# Reading an antibody interface on anaphase-promoting complex subunit 11

A tryptophan on a short strand is the landmark of this site on anaphase-promoting complex subunit 11 from Pongo abelii. The site also takes in an acidic loop, a helix and the end of the chain. The binder was an antibody Fv, altered in steps, each made on the best design so far, called the parent. All structures and outcomes here were computed, and none was tested in the laboratory.

Target sequence: MKVKIKCWNGVATWLWVANDENCGICRMAFNGCCPDCKVPGDDCPLVWGQCSHCFHMHCILKWLHAQQVQQHCPMCRQEWKFKE

Starting Fv: VH: QVQLVQSGAEVKKPGASVKVSCKASGYTFTYYYMHWVRQAPGQGLEWMGRIRPSTGRTKYAPRLQDRVTMTRDTSTSTVYMELSSLRSEDTAVYYCARDNFSGLAYWGQGTTVTVSS VL: DVVMTQSPLSLPVTLGQPASISCKSSQSLLYYYGYNLLNWFQQRPGQSPRRLIYWASNRASGVPDRFSGSGSGTDFTLKISRVEAEDVGVYYCMQSWGRHHTFGQGTRLEIK

Numbering runs sequentially along each chain and follows no antibody scheme. In the starting model, the heavy chain faced the target strand at V47 and W48 and the loops around N31 and D43. The light chain covered the target helix from H58 to H65, and both chains reached the target's terminal E84.

## Heavy-chain CDR2 and the acidic loop

In step 1, heavy-chain R52K probably made a poorer predicted binder than the starting design, and it was not kept. The arginine had formed a salt bridge with target D43 and hydrogen bonds to the backbone of target F30 and C44. Lysine keeps the charge but lacks the broad guanidinium group that can serve several acceptors at once. Its placement was too uncertain to show which contacts survived.

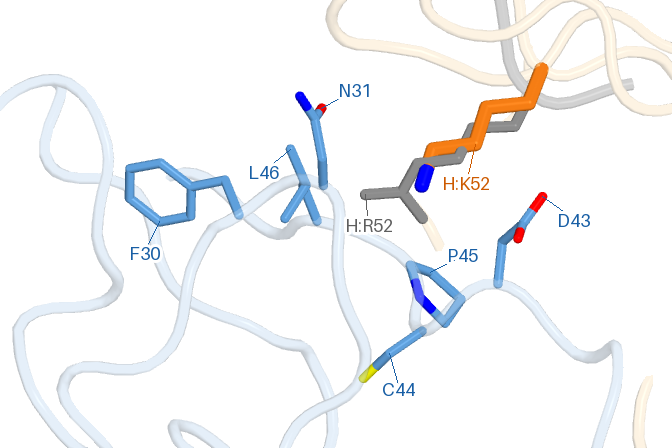
Heavy-chain R52K near target F30, N31, D43 and C44, with the old side chain gray, the new one orange and target residues blue. These views use one predicted model apiece and draw its polar contacts as dashes; the text counts only contacts that most of the models share.

## The CDR1 loops, the strand and the helix

Step 2, heavy-chain Y32H + light-chain Y32E + light-chain S96G, scored above the starting design and became the parent. Heavy-chain H32 lay against target W48, as the tyrosine had. Light-chain position 32 traded contact with target D36 for a salt bridge to K38, while position 96 made no lasting contact in either form. The new charge pair may have helped, but the replacements came together and none can take the credit.

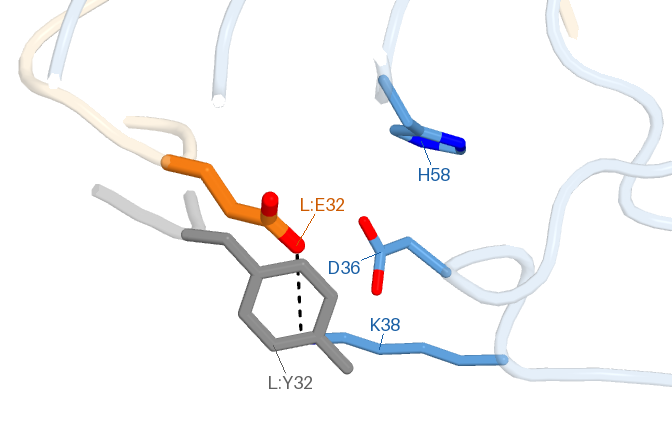
Light-chain Y32E beside target D36, K38 and H58.

Heavy-chain Y31V, in step 3, was predicted to be neutral, so the parent stayed. The tyrosine had rested against target F30, L46 and W48 and hydrogen-bonded to the backbone of D20. Valine reached only W48. The ring's wider reach seemed dispensable, or was offset by new contacts such as those between heavy-chain Y106 and target E84.

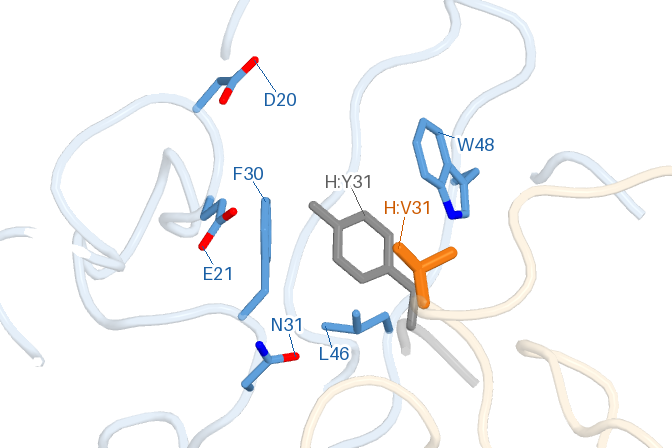
Heavy-chain Y31V among target D20, F30, L46 and W48.

Step 4 combined heavy-chain Y31V + heavy-chain F101V + light-chain Y33D and gave a poorer predicted binder, which was dropped. Both valines kept nonpolar contacts, V31 with target L46 and W48, and V101 with target V47, M57 and F82. Light-chain Y33 had lain along target L61, K62 and H65, whereas aspartate only grazed H65, and the binder shifted. Since Y31V alone had been neutral, suspicion fell on the other replacements or on the combination.

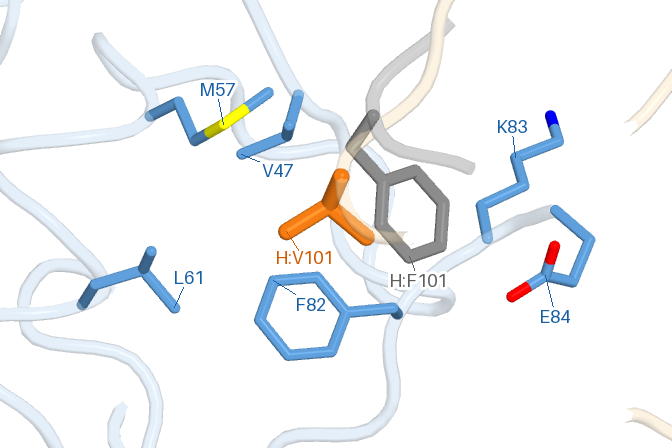
Heavy-chain F101V facing target V47, M57, L61 and F82.

In step 5, light-chain Y31L scored level with the parent and was not adopted. The tyrosine had touched target M57 and hydrogen-bonded to H58. Leucine, with no hydroxyl, merely brushed target L61. The binder moved and heavy-chain R52 found new contacts with target N31 and L46, which may have compensated.

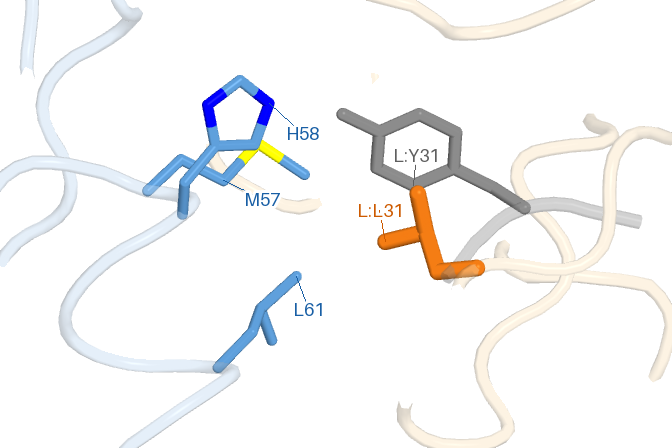
Light-chain Y31L next to target M57, H58 and L61.

Light-chain E32D, step 6, was predicted to be neutral, and glutamate was retained. The shorter aspartate lost the salt bridge to target K38, while heavy-chain R50 gained one to target D42. The K38 pairing therefore looked inessential, a further reason not to credit it with the gain in step 2.

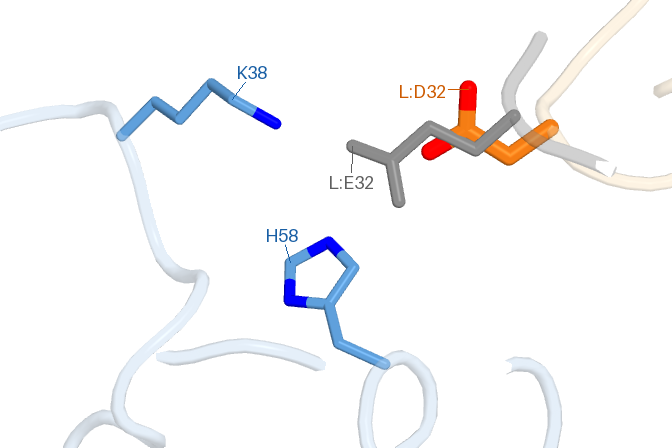
Light-chain E32D with target K38 and H58.

Step 7, heavy-chain Y31R, scored about the same as the parent, which remained in place. Arginine preserved the hydrogen bond to the target D20 backbone and the contacts with F30 and L46, though not with W48. Its long aliphatic stem and polar tip could plausibly stand in for tyrosine's ring and hydroxyl.

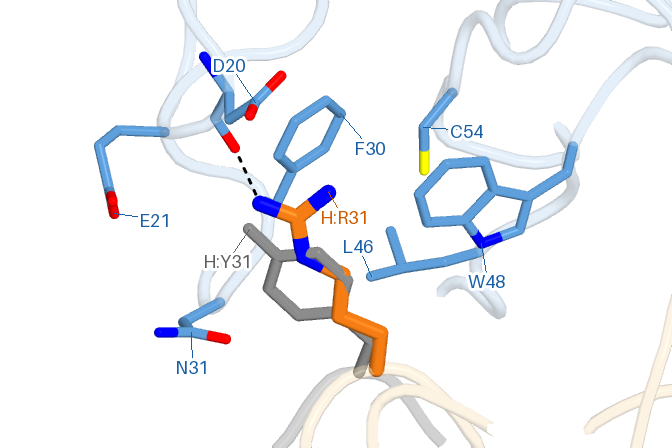
Heavy-chain Y31R among target D20, F30, L46 and W48.

## The target's N31 loop and helical face

In step 8, heavy-chain T55H was predicted to be beneficial and was carried forward. Threonine and histidine both only skimmed target N31, so the direct contacts did not explain the gain. Elsewhere, heavy-chain T30 acquired a hydrogen bond to target N31 and light-chain Y54 met target E84, suggesting an indirect effect.

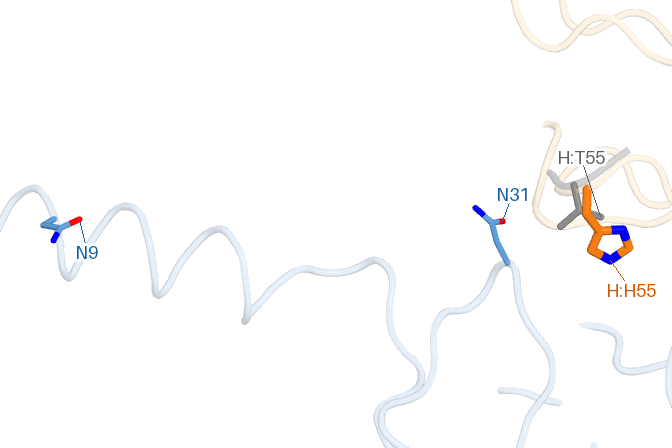
Heavy-chain T55H near target N9 and N31.

Step 9, light-chain E32W + Y54N + W55Y, scored far below the new parent and was discarded. Light-chain E32 had no persistent contact in this parent, and tryptophan there reached target D36 and H58. Asparagine at position 54 lost the contact with target E84, while tyrosine at 55 stayed against target F82. Heavy-chain R52 also lost its bond to the target F30 backbone. No single cause could be identified, but added aromatic contact did not rescue the set.

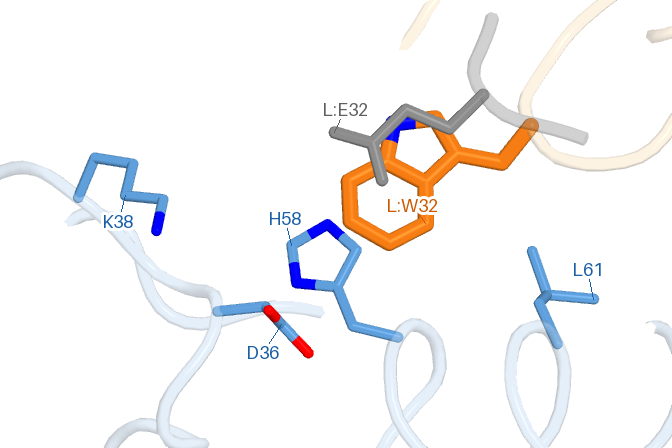
Light-chain E32W beside target D36, K38, H58 and L61.

Light-chain Y33E, in step 10, produced a poorer predicted binder and was rejected. The tyrosine had covered target L61, K62 and H65, but glutamate held no stable contact, and the binder shifted. Although a nearby lysine might seem to invite an acid, this helical surface apparently preferred a broad ring that could lie across its side chains. That reading also fitted the aspartate in step 4.

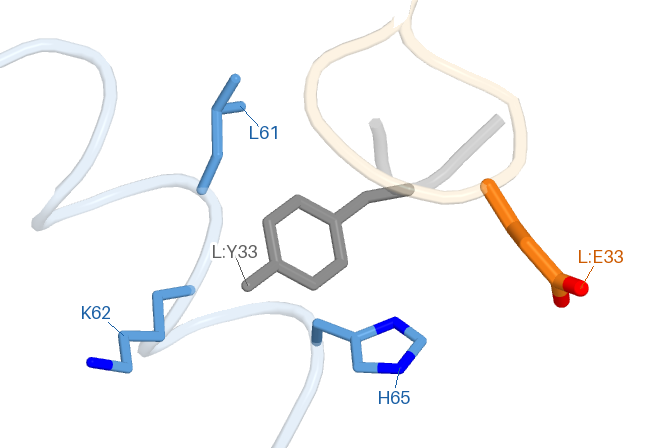
Light-chain Y33E facing target L61, K62 and H65.

Step 11, heavy-chain Y31L + heavy-chain F101L + light-chain Y31D, was predicted to be neutral and left the parent unchanged. Heavy-chain L31 retained target L46 and W48, and L101 kept target V47 while exchanging M57 and L61 for F82. Light-chain D31 lost the hydrogen bond to target H58 and scarcely reached the helix. As the binder resettled, heavy-chain Y33 bonded to target D42, perhaps balancing the losses.

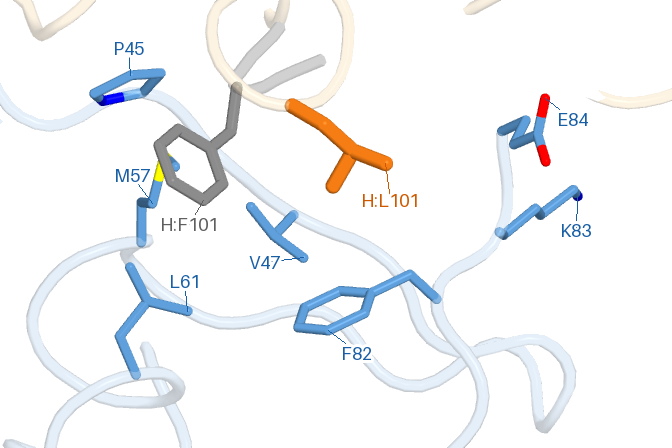
Heavy-chain F101L among target V47, M57, L61 and F82.

In step 12, heavy-chain S54G gave a better predicted binder, which became the parent. Serine had leaned on target N31 and hydrogen-bonded to its backbone, whereas glycine hardly touched it. However, heavy-chain R52 now bonded to N31, and heavy-chain T30 did so through its backbone in place of its side chain. Removing a side chain may have given the neighbors room, or the loop freedom, to fit more closely.

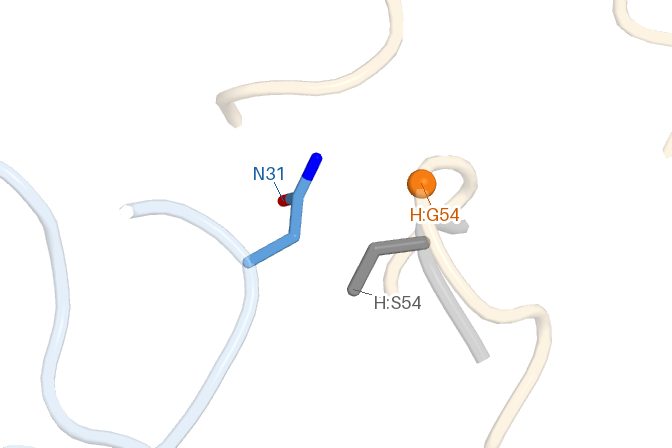
Heavy-chain S54G next to target N31.

## The CDR3 loops and their neighbors

Light-chain R99S, step 13, scored on a par with the parent and was not kept. A salt bridge to target D42 gave way to a hydrogen bond with the same residue. A small polar partner seemed sufficient there, possibly because heavy-chain R50 also paired with D42 in the parent.

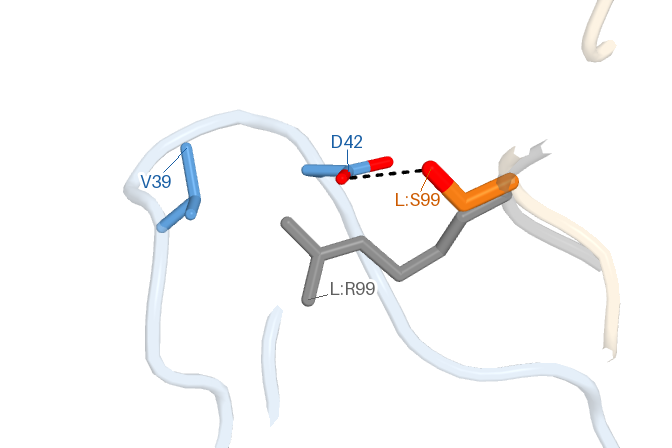
Light-chain R99S near target V39 and D42.

Step 14, heavy-chain G54S + H55S + F101L, was predicted to be strongly deleterious and was dropped. Serine 54 restored contact with target N31, but serine 55 gave up the histidine's contact with N31 and its hydrogen bond to target D43. Leucine 101 held target V47 and F82 without reaching M57 or L61. Undoing the favorable glycine of step 12 likely contributed, though the shares could not be separated.

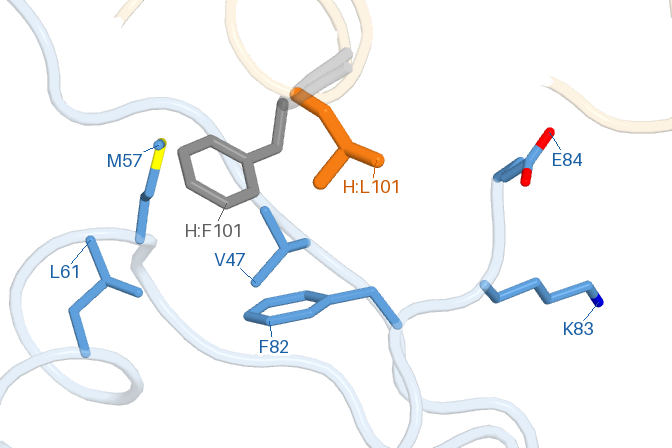
Heavy-chain F101L facing target V47, M57, L61 and F82.

In step 15, heavy-chain Y31I + heavy-chain H32R + light-chain Y33S made a far poorer predicted binder, and the parent stood. Isoleucine kept only target W48. Arginine also touched W48 and added bonds to the backbone of target K83 and E84. Serine engaged target H65 but left L61 and K62, and the binder moved. Losing the light-chain ring was a plausible contributor given step 10, although the heavy-chain replacements may also have mattered.

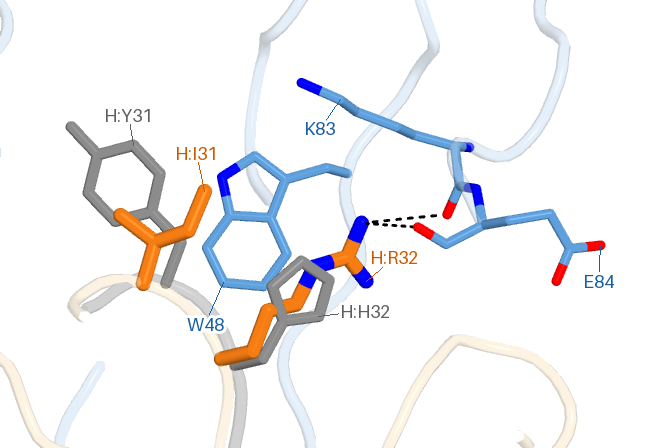
Heavy-chain Y31I + H32R near target W48, K83 and E84, with the old binder superimposed on the new pose.

Heavy-chain F101L alone, in step 16, was predicted to be neutral, so phenylalanine stayed. The ring had spanned target V47, M57, L61 and F82, while leucine touched V47, F82 and E84. This largely nonpolar patch apparently accepted a sizeable aliphatic side chain as readily as an aromatic one. The result pointed to positions 54 and 55 of the heavy chain as the likelier source of the loss in step 14.

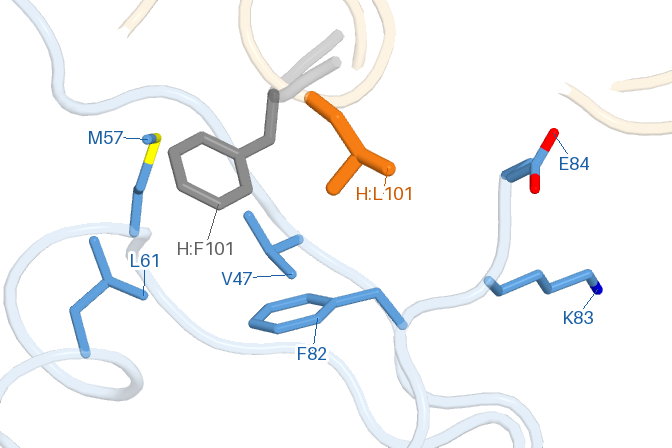
Heavy-chain F101L with target V47, M57, L61, F82 and E84.

Step 17, heavy-chain Y31K + light-chain L37F + light-chain W97Y, scored below the parent and was set aside. Lysine preserved most of the tyrosine's contacts, including the bond to the target D20 backbone. Light-chain position 37 had no regular target contact before or after, and Y97 kept target P45 and M57 but lost C44. These modest changes did not clearly explain the decline, although heavy-chain T30 and R52 also lost their bonds to target N31.

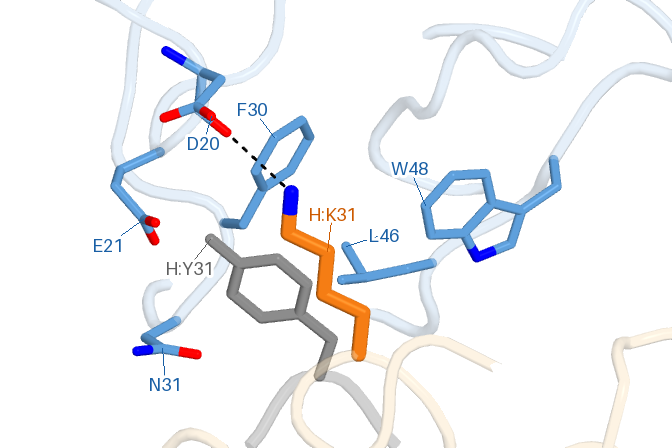
Heavy-chain Y31K among target D20, F30, N31, L46 and W48.

In step 18, heavy-chain H55T + heavy-chain F101L + light-chain W97Y scored level with the parent and was not adopted. Threonine reproduced the histidine's contacts with target N31 and D43, including the hydrogen bond that serine had lacked in step 14. Leucine again held target V47 and F82. Light-chain Y97 lost the tryptophan's contacts with target C44, P45 and M57, which seemed dispensable in this combination.

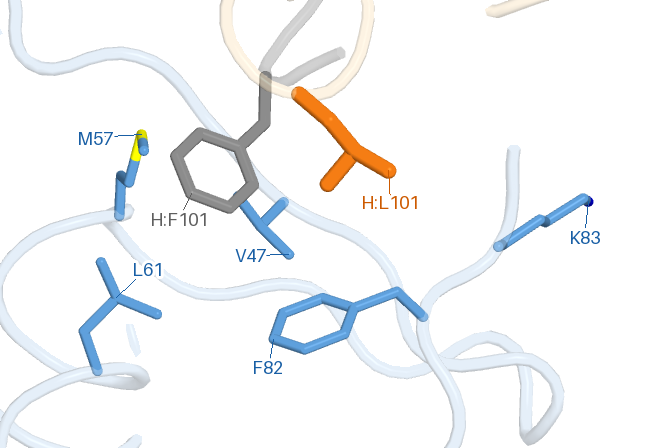
Heavy-chain F101L beside target V47, M57, L61 and F82.

## Between target N31 and D43

Heavy-chain R52L, in step 19, was predicted to be strongly deleterious and was rejected. Arginine had linked separate target loops through hydrogen bonds to N31 and the F30 backbone and a salt bridge to D43. Leucine simply rested against N31. With neither charge nor side-chain donors, it presumably could not satisfy this polar part of the site.

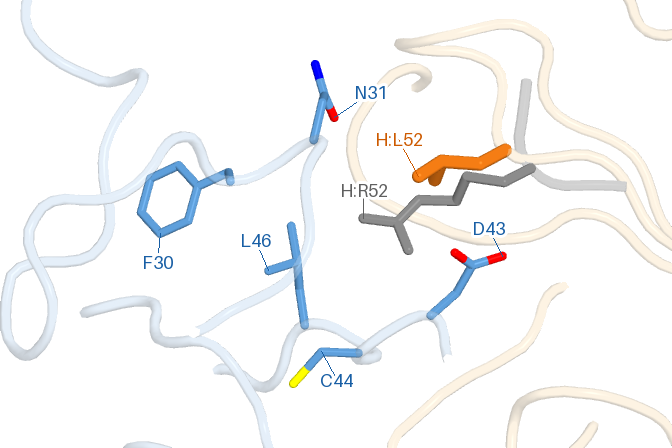
Heavy-chain R52L among target F30, N31, D43 and C44.

## The whole interface

The best design was the parent established in step 12, carrying heavy-chain Y32H + S54G + T55H and light-chain Y32E + S96G. It was a far better predicted binder than the start, and its interface was modelled with moderate confidence.

Final Fv: VH: QVQLVQSGAEVKKPGASVKVSCKASGYTFTYHYMHWVRQAPGQGLEWMGRIRPGHGRTKYAPRLQDRVTMTRDTSTSTVYMELSSLRSEDTAVYYCARDNFSGLAYWGQGTTVTVSS VL: DVVMTQSPLSLPVTLGQPASISCKSSQSLLYEYGYNLLNWFQQRPGQSPRRLIYWASNRASGVPDRFSGSGSGTDFTLKISRVEAEDVGVYYCMQGWGRHHTFGQGTRLEIK

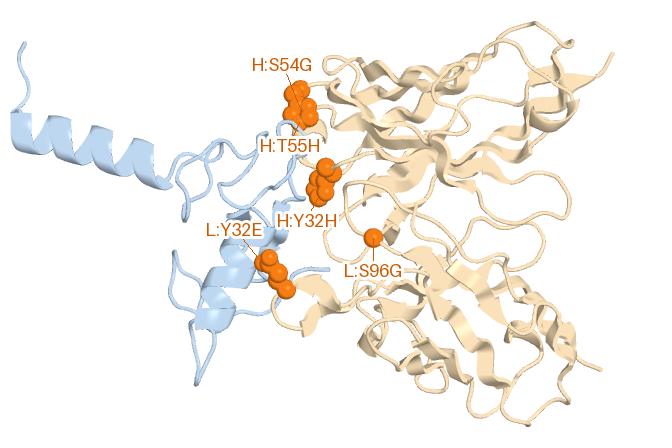
The final complex, with the target pale blue, the binder pale orange and side chains that differ from the start shown as orange spheres.

The predictions most clearly favored arginine at heavy-chain 52, donating hydrogen bonds around target F30 and N31 and pairing with D43, and tyrosine at light-chain 33, lying along the target helix. Near the arginine they favored glycine at heavy-chain 54 and histidine at 55, although threonine served in one combination where it still bonded to D43. At heavy-chain 101, either phenylalanine or leucine suited the patch around target V47 and F82. Heavy-chain H32 and light-chain E32 and G96 were supported only as a group.

Heavy-chain 31 and light-chain 31, 32 and 99 tolerated the single replacements tried, despite their visible contacts. The predictions argued against leucine, and probably even lysine, at heavy-chain 52, and against an acid at light-chain 33. They also disfavored the combinations that put serine at light-chain 33, serines at heavy-chain 54 and 55, or E32W + Y54N + W55Y in the light chain. Overall, they favored a binder that kept its polar network around target N31 and D43, a broad ring on the helix and a substantial nonpolar side chain between helix and strand.